# Heavy-chain variants of an antibody Fv against a TRAM domain-containing protein

A glutamate projecting from a strand marked the binding site on this TRAM domain-containing protein from Halobacteriales. Valine, leucine and threonine residues lay along the same strand, and neighboring helices added further acidic and hydrophobic side chains. All structures and effects reported here came from a structure prediction model, and real binding may differ.

Target: MHGNTPYAGRPDEGETTSDRRRSVRRDLASVTASTRSLLTDDFVVGGEVTDGADGLSATVAVRPPVGQVVTVELAPEDLTGDLAPELAAGAALQVLNAPKGVPDHAS

Starting Fv: VH: EVQLVESGGGLVQPGRSLRLSCTASGFFFRLFKMSWVRQAPGKGLEWVAEIRGLSSTGHTEYAESVKGRFTISRDDSKSIVYLQMNSLRTEDTALYYCTRIHLEPSEDGSKLYYYMDVWGKGTTVTVSS VL: DIQMTQSPSSVSASVGDRVTITCRASQSISSNLNWYQQKPGKAPKLLIYAASTLQSGVPSRFSGSGSGTDFTLTISSLQPEDFASYFCQQAYSLPWTFGGGTKVEME

Structure prediction before any mutation:
Amino acid sequence: MHGNTPYAGRPDEGETTSDRRRSVRRDLASVTASTRSLLTDDFVVGGEVTDGADGLSATVAVRPPVGQVVTVELAPEDLTGDLAPELAAGAALQVLNAPKGVPDHAS
Amino acid sequence: EVQLVESGGGLVQPGRSLRLSCTASGFFFRLFKMSWVRQAPGKGLEWVAEIRGLSSTGHTEYAESVKGRFTISRDDSKSIVYLQMNSLRTEDTALYYCTRIHLEPSEDGSKLYYYMDVWGKGTTVTVSS
Amino acid sequence: DIQMTQSPSSVSASVGDRVTITCRASQSISSNLNWYQQKPGKAPKLLIYAASTLQSGVPSRFSGSGSGTDFTLTISSLQPEDFASYFCQQAYSLPWTFGGGTKVEME
Repeated sequence: MHGNTPYAGRPDEGETTSDRRRSVRRDLASVTASTRSLLTDDFVVGGEVTDGADGLSATVAVRPPVGQVVTVELAPEDLTGDLAPELAAGAALQVLNAPKGVPDHAS
Repeated sequence: EVQLVESGGGLVQPGRSLRLSCTASGFFFRLFKMSWVRQAPGKGLEWVAEIRGLSSTGHTEYAESVKGRFTISRDDSKSIVYLQMNSLRTEDTALYYCTRIHLEPSEDGSKLYYYMDVWGKGTTVTVSS
Repeated sequence: DIQMTQSPSSVSASVGDRVTITCRASQSISSNLNWYQQKPGKAPKLLIYAASTLQSGVPSRFSGSGSGTDFTLTISSLQPEDFASYFCQQAYSLPWTFGGGTKVEME
């Protein structure tokens, strides 16, 4: 959520803006759920709607059990179901590339 | 090993064009926002342009000093970022770095932090009569 | 555009010294401030993001503090490999802008 907005459908914003935010939240929830379904339970997937320089944007973050968080910033039109495999692959690659004290250093 | 390798720099006359390339390896390139930052001889750093990852439109942003003259683009199949530089001026003389932008959520997820976590070694552009 | 004023422009110091570098933003940037180290002939390297969070692999002698407009990078006990230039950078709003740099050199 970008800034401290008081509620969905904010009175001093146009109705189109409130509807747009609600639509983006819905798409974001779908993408995050799909991404979560492609990963094991030790990955954490989250998302947030933000106000960008040229309008609304969305952020999706995938925290692998080891390695760096994978975070992407997306325009609303890019919140489609075909993103989930790419997000999952990127996060899984973080596990494979993590520097590790694991006894088997499988490449 | 995460790496960014720039190429395409050289000596050019004012008004001419040059195209820089940045080859990325060691990470899932398609996900990441990429940028160009330049450093004039003996000077500080100046952000030039950036391009989002995972964008159907290839959303881009530019510094005002280069807007309309420079175009950033990417080829995700080759993991390459380009900077097309047209109508070059002497003040464009610099070492040009390719950077990867990382977004880090705060612990409670309420904020995002942007930072350039990987840099190439740079490629030199000299614009001189 | 947010101007970043960095001081001092140079510091002469000896190994073991405590070095403090300051950075001031022309408007509040909250905690959206990064610090980079650049050794001669090399690319910048990220040290600190979000004003105070050390990047992985950065020695604990580096610390950052501040919020709003005033920020500090501290090297608690200077080591030979710390002679370099240091740059702050705001990541609050486009265009991303850098401080003018501080060169830390051997006395």

Residues were numbered sequentially along each chain, not by an antibody convention. In the starting Fv, the first template, heavy-chain Lys33 and Arg52 formed salt bridges with that glutamate, target Glu73.

## Round 1

Heavy-chain phenylalanine 28 was mutated to isoleucine, glycine 53 to serine and tyrosine 114 to serine. Phe28 had rested on target Glu86, Ala89 and Gly90, Gly53 had grazed target Glu73, and Tyr114 had lacked a steady contact.

The variant ranked far lower and was dropped. It could not be placed reliably on the target, leaving the cause unresolved.

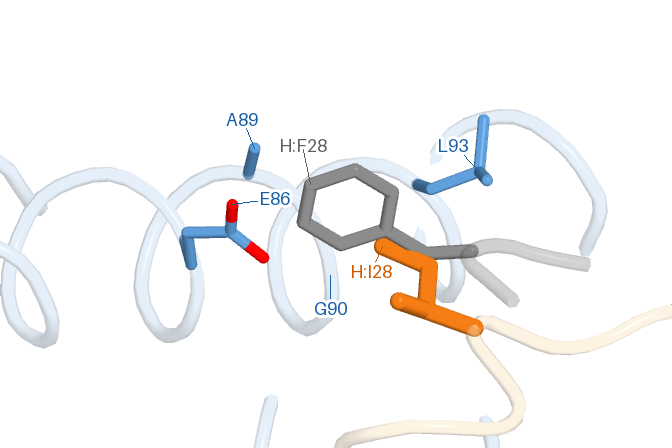
Heavy-chain phenylalanine 28 (gray) to isoleucine (orange), with target Glu86, Ala89, Gly90 and Leu93 in blue. In every panel, a dashed line is a polar contact in that particular model; the text counts only contacts that most of the models share.

## Round 2

This round changed heavy-chain leucine 31 to lysine, proline 105 to threonine and serine 110 to tyrosine. Leu31 had packed against target Val72 and Glu86, Pro105 had brushed target Ala61, Val69 and Thr71, and Ser110 had made no consistent contact.

Predicted affinity decreased sharply, and the template was kept. No dependable pose emerged, though a charge at the partly hydrophobic site of position 31 may have contributed.

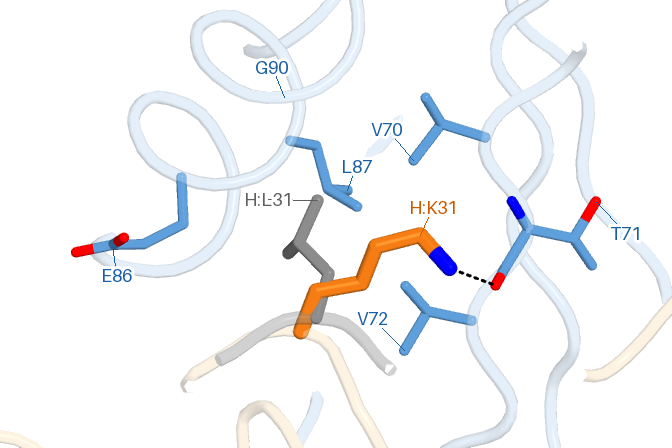
Heavy-chain leucine 31 to lysine, with target Val72, Glu86 and Leu87.

## Round 3

Heavy-chain arginine 100 was changed to valine and aspartate 117 to glutamate. Both original residues had only skimmed target Gln68.

The pair came out behind in the prediction and was discarded. Its placement was uncertain, and such marginal contacts did not explain the loss.

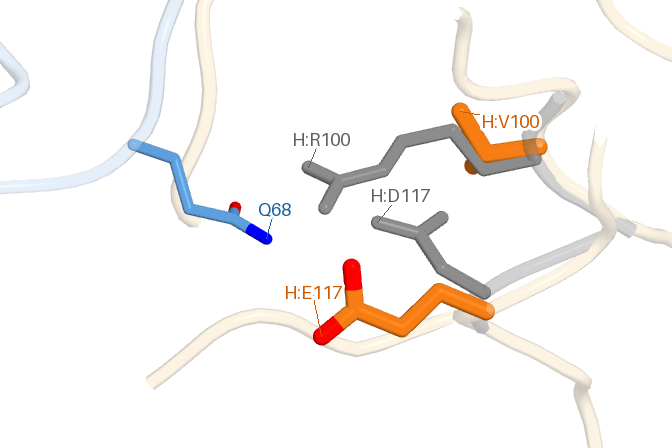
Heavy-chain arginine 100 to valine and aspartate 117 to glutamate, overlaid on the template's pose near target Gln68.

## Round 4

Heavy-chain proline 105, lightly touching target Ala61, Val69 and Thr71, was mutated to valine.

Predicted affinity was essentially unchanged, so the template stood. Val105 grazed target Thr59 and Thr71, suggesting that one small nonpolar residue could replace another here.

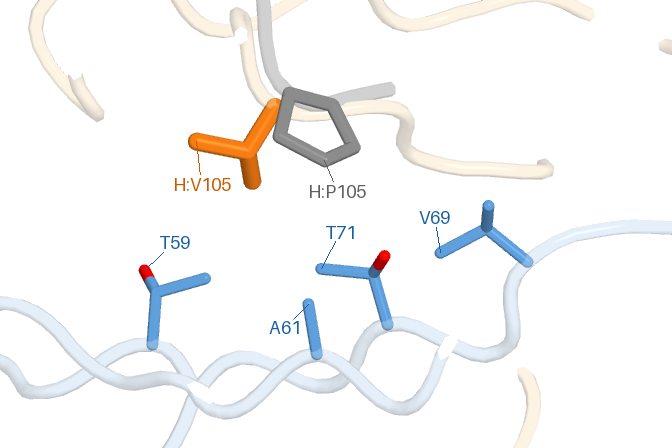
Heavy-chain proline 105 to valine, with target Thr59, Ala61, Val69 and Thr71.

## Round 5

The mutations were heavy-chain serine 56 to glutamate and leucine 103 to lysine. Ser56 had hydrogen-bonded to target Asp78 through both backbone and side chain. Leu103 had lain against target Thr71 and Glu73, with a backbone hydrogen bond to the former.

The combination was predicted to destabilize the complex greatly and was rejected. No reliable structure resulted, but repulsion between Glu56 and target Asp78 was a plausible factor.

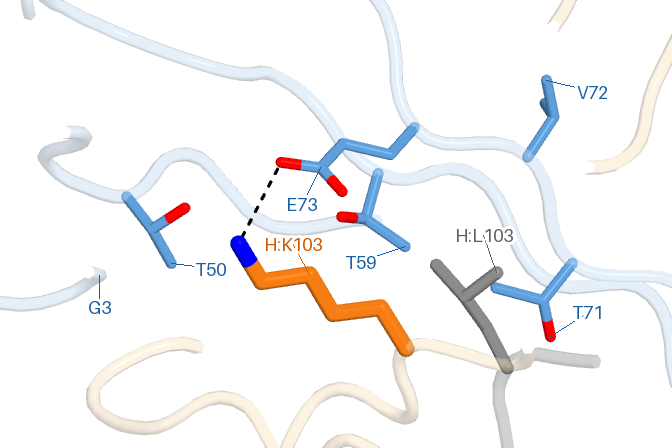
Heavy-chain leucine 103 to lysine, with target Thr59, Thr71 and Glu73.

## Round 6

Heavy-chain phenylalanine 28 was changed to arginine, leucine 103 to glutamine and leucine 112 to phenylalanine. On the target, Phe28 had contacted Glu86, Ala89 and Gly90; Leu103, Thr71 and Glu73; and Leu112, Thr59.

This variant was predicted to bind more tightly and became the template. Arg28 formed a salt bridge with target Glu86 while lying along Ala89, Gly90 and Leu93 of the same helix. Gln103 kept its backbone bond and packing at target Thr71, and Phe112 covered target Thr59 and Thr71. Heavy-chain Arg30 moved its salt bridge from target Glu86 to Asp82, while heavy-chain His102 and Glu104 engaged target Val69. Charge pairing and broader packing probably helped, although no mutation was isolated.

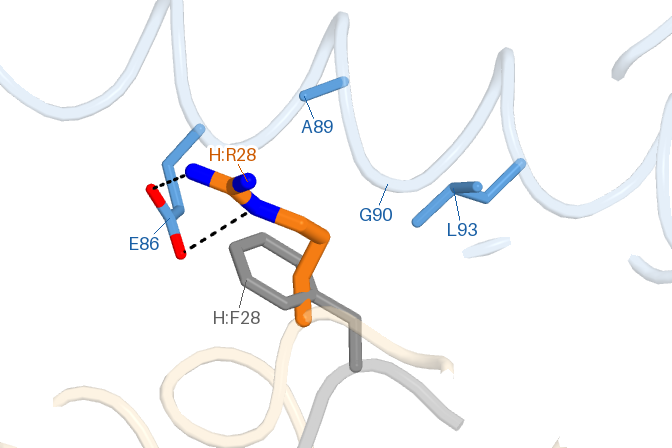
Heavy-chain phenylalanine 28 to arginine, with target Glu86, Ala89, Gly90 and Leu93.

## Round 7

Heavy-chain glycine 26 was mutated to leucine and leucine 31 to tyrosine. Gly26 had just reached target Leu93 and Asn97, whereas Leu31 had nestled against target Val72, Glu86 and Leu87.

The prediction put the variant far behind the template, which was retained. Without a trustworthy pose, crowding by either larger side chain remained only a possibility.

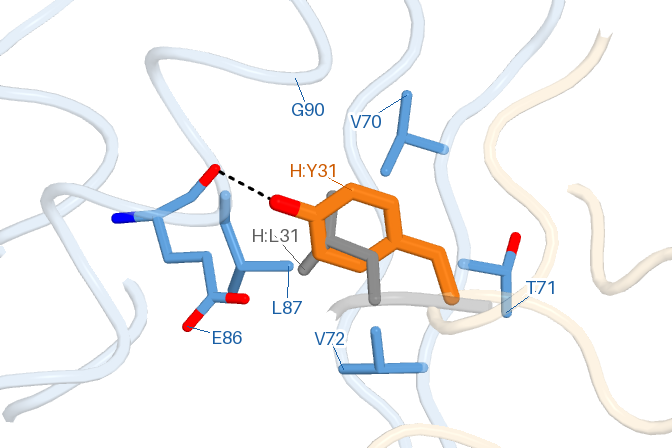
Heavy-chain leucine 31 to tyrosine, with target Val72, Glu86 and Leu87.

## Round 8

This round changed heavy-chain glutamine 103 back to leucine and tyrosine 114 to glutamine. Gln103 had packed and backbone-bonded at target Thr71, and Tyr114 had brushed target Glu73.

Predicted affinity increased, and both mutations entered the template. Leu103 kept those contacts and added target Val72, Gln114 had no steady partner, and heavy-chain Phe112 gained packing against target Glu73. Better nonpolar coverage of the strand may have accounted for the joint gain.

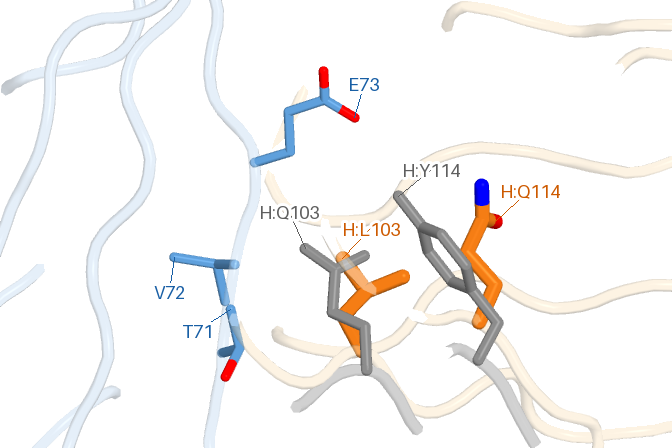
Heavy-chain glutamine 103 to leucine and tyrosine 114 to glutamine, with target Thr71, Val72 and Glu73.

## Round 9

Heavy-chain leucine 103 was mutated to lysine and proline 105 to tryptophan. Leu103 had contacted target Thr71 and Val72, and Pro105 had by then settled against target Ala61, Val69 and Thr71.

The variant ranked lower and was set aside. Lys103 kept the backbone bond, hydrogen-bonded to target Thr59 and formed a salt bridge with target Glu73. Trp105 spread over a wider target patch, including Val44, Gly46 and Arg63. However, salt bridges rearranged, heavy-chain Glu61 approached the like-charged target Asp54, and heavy-chain Leu31 and Leu54 lost target Leu87 and Leu74, respectively. The new contacts may have come at the expense of fit elsewhere.

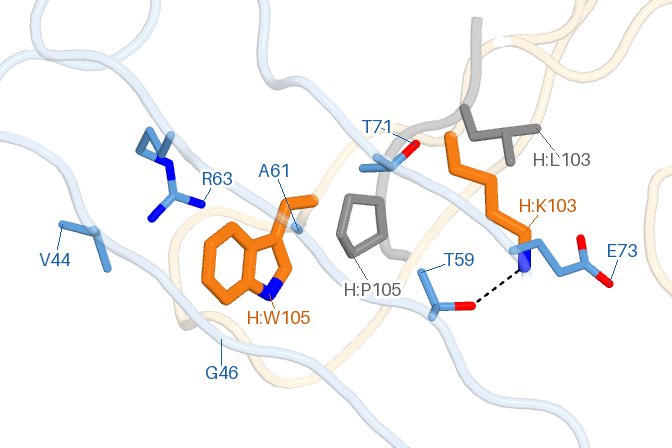
Heavy-chain leucine 103 to lysine and proline 105 to tryptophan, with target Val44, Thr59, Arg63 and Glu73.

## Round 10

Heavy-chain serine 56, doubly hydrogen-bonded to target Asp78, was changed to lysine.

The Fv was predicted to bind more weakly, so serine stayed. Lys56 retained only the backbone bond and made no salt bridge with target Asp78. Among other shifts, heavy-chain Leu31 lost target Leu87. A short hydroxyl apparently suited this aspartate better than a long, positively charged side chain.

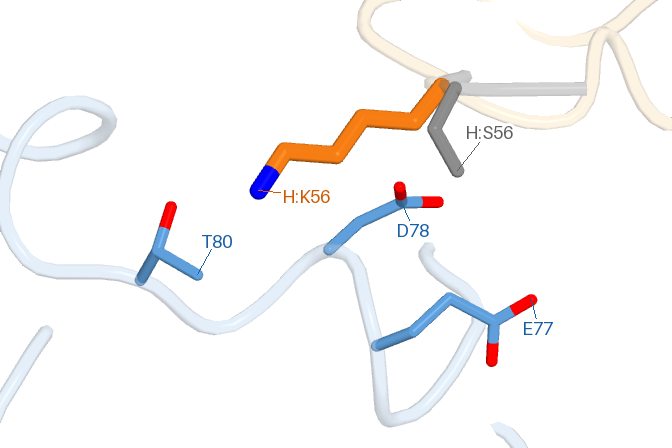
Heavy-chain serine 56 to lysine, with target Glu77, Asp78 and Thr80.

## Round 11

The mutations were heavy-chain arginine 52 to tyrosine, histidine 102 to serine and proline 105 to tyrosine. Arg52 had grazed target Glu73 and Ala75. His102 had leaned on target Gln68 and hydrogen-bonded to the backbone of target Val69, while Pro105 had covered target Ala61, Val69 and Thr71.

Predicted affinity fell steeply, leaving the template in place. No pose was certain enough to separate the three effects.

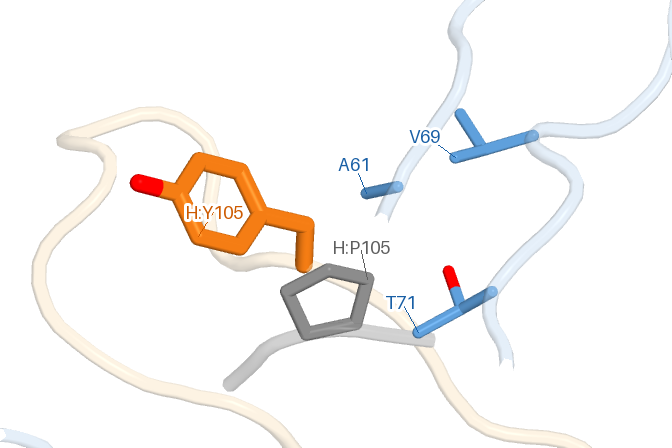
Heavy-chain proline 105 to tyrosine, with target Ala61, Val69 and Thr71.

## Round 12

Heavy-chain arginine 52, in marginal contact with target Glu73 and Ala75, was mutated to isoleucine.

This alone was predicted to destabilize the complex severely and was not kept. The variant had no reliable pose, and the template's light contacts did not explain so large a loss. Because Arg52 had paired with target Glu73 in the starting Fv, its charge may have mattered.

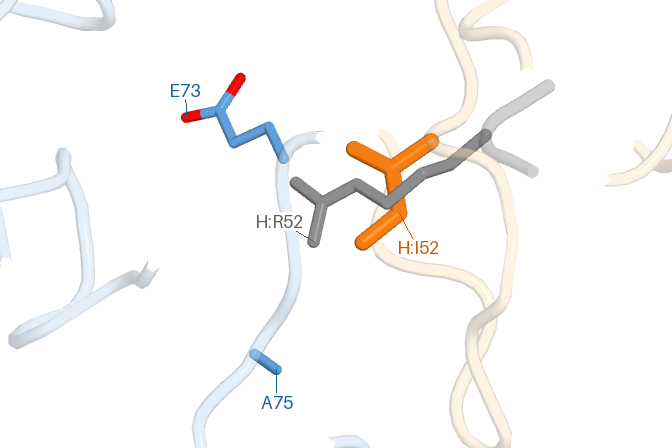
Heavy-chain arginine 52 to isoleucine, with target Glu73 and Ala75.

## Round 13

Heavy-chain phenylalanine 32, which had no consistent target contact, was changed to tyrosine.

The variant came out ahead in the prediction and became the template. Tyr32 lightly touched target Val70 and Gln94, and heavy-chain Asp117 gained a hydrogen bond to target Gln68. Heavy-chain His102 exchanged its bond to target Val69 for packing, while heavy-chain Glu104 and Pro105 lost some packing. The added hydroxyl may have adjusted how the loops sat, though the contacts gave no clear explanation.

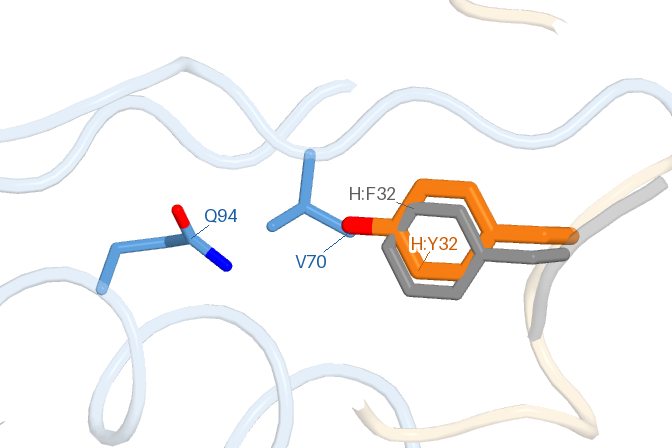
Heavy-chain phenylalanine 32 to tyrosine, with target Val70 and Gln94.

## Round 14

Heavy-chain arginine 100 was mutated to tyrosine, phenylalanine 112 to proline and aspartate 117 to glycine. Arg100 had skimmed target Gln68, Asp117 had hydrogen-bonded to it, and Phe112 had rested on target Thr59 and Thr71.

The variant ranked about level with the template and was not adopted. Tyr100 and Pro112 made only glancing contacts, and Gly117 no steady one. A new hydrogen bond from heavy-chain Tyr115 to target Gln68, and packing of heavy-chain Leu103 against target Val72, may have compensated.

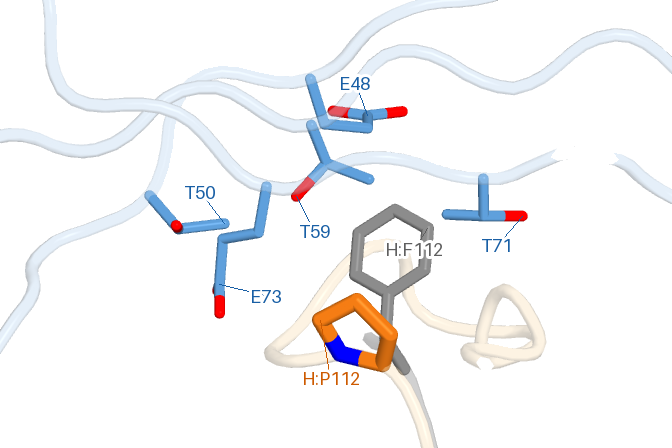
Heavy-chain phenylalanine 112 to proline, with target Thr59, Thr71 and Glu73.

## What the predictions favored

The round 13 design was the best overall and ranked far higher than the start, differing at heavy-chain Arg28, Tyr32, Phe112 and Gln114. The light-chain sequence was unchanged.

Final Fv: VH: EVQLVESGGGLVQPGRSLRLSCTASGFRFRLYKMSWVRQAPGKGLEWVAEIRGLSSTGHTEYAESVKGRFTISRDDSKSIVYLQMNSLRTEDTALYYCTRIHLEPSEDGSKFYQYMDVWGKGTTVTVSS VL: DIQMTQSPSSVSASVGDRVTITCRASQSISSNLNWYQQKPGKAPKLLIYAASTLQSGVPSRFSGSGSGTDFTLTISSLQPEDFASYFCQQAYSLPWTFGGGTKVEME

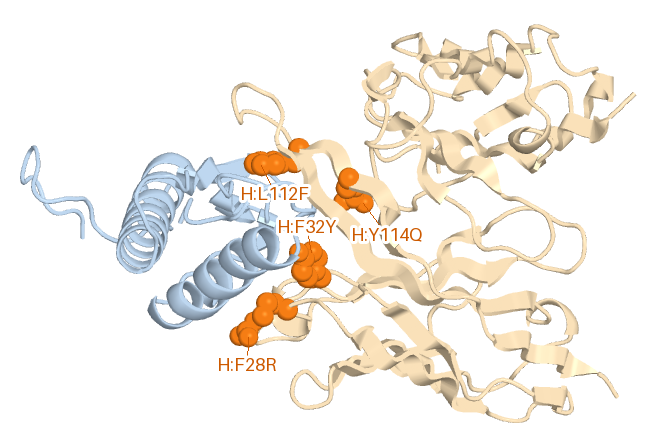
The final complex, with the target pale blue, the Fv pale orange and side chains differing from the start as orange spheres.

Heavy-chain loops carried the confidently modelled interface. The predictions favored basic residues facing the target's glutamates (heavy-chain Lys33 and Arg52 at Glu73, Arg28 at Glu86) and a small hydroxyl, heavy-chain Ser56, at target Asp78. They also favored heavy-chain leucines 31 and 54 around target Val72, heavy-chain Leu103 and Phe112 over target Thr71, and tyrosine at heavy-chain position 32. Of these preferences, only those at positions 32, 52 and 56 were tested singly.

The predictions argued against replacing heavy-chain Arg52 or putting a long, charged residue at position 56. Lysine or tyrosine at heavy-chain position 31 and lysine at 103 also looked best avoided, as did large aromatics at 105, although each appeared only alongside other mutations.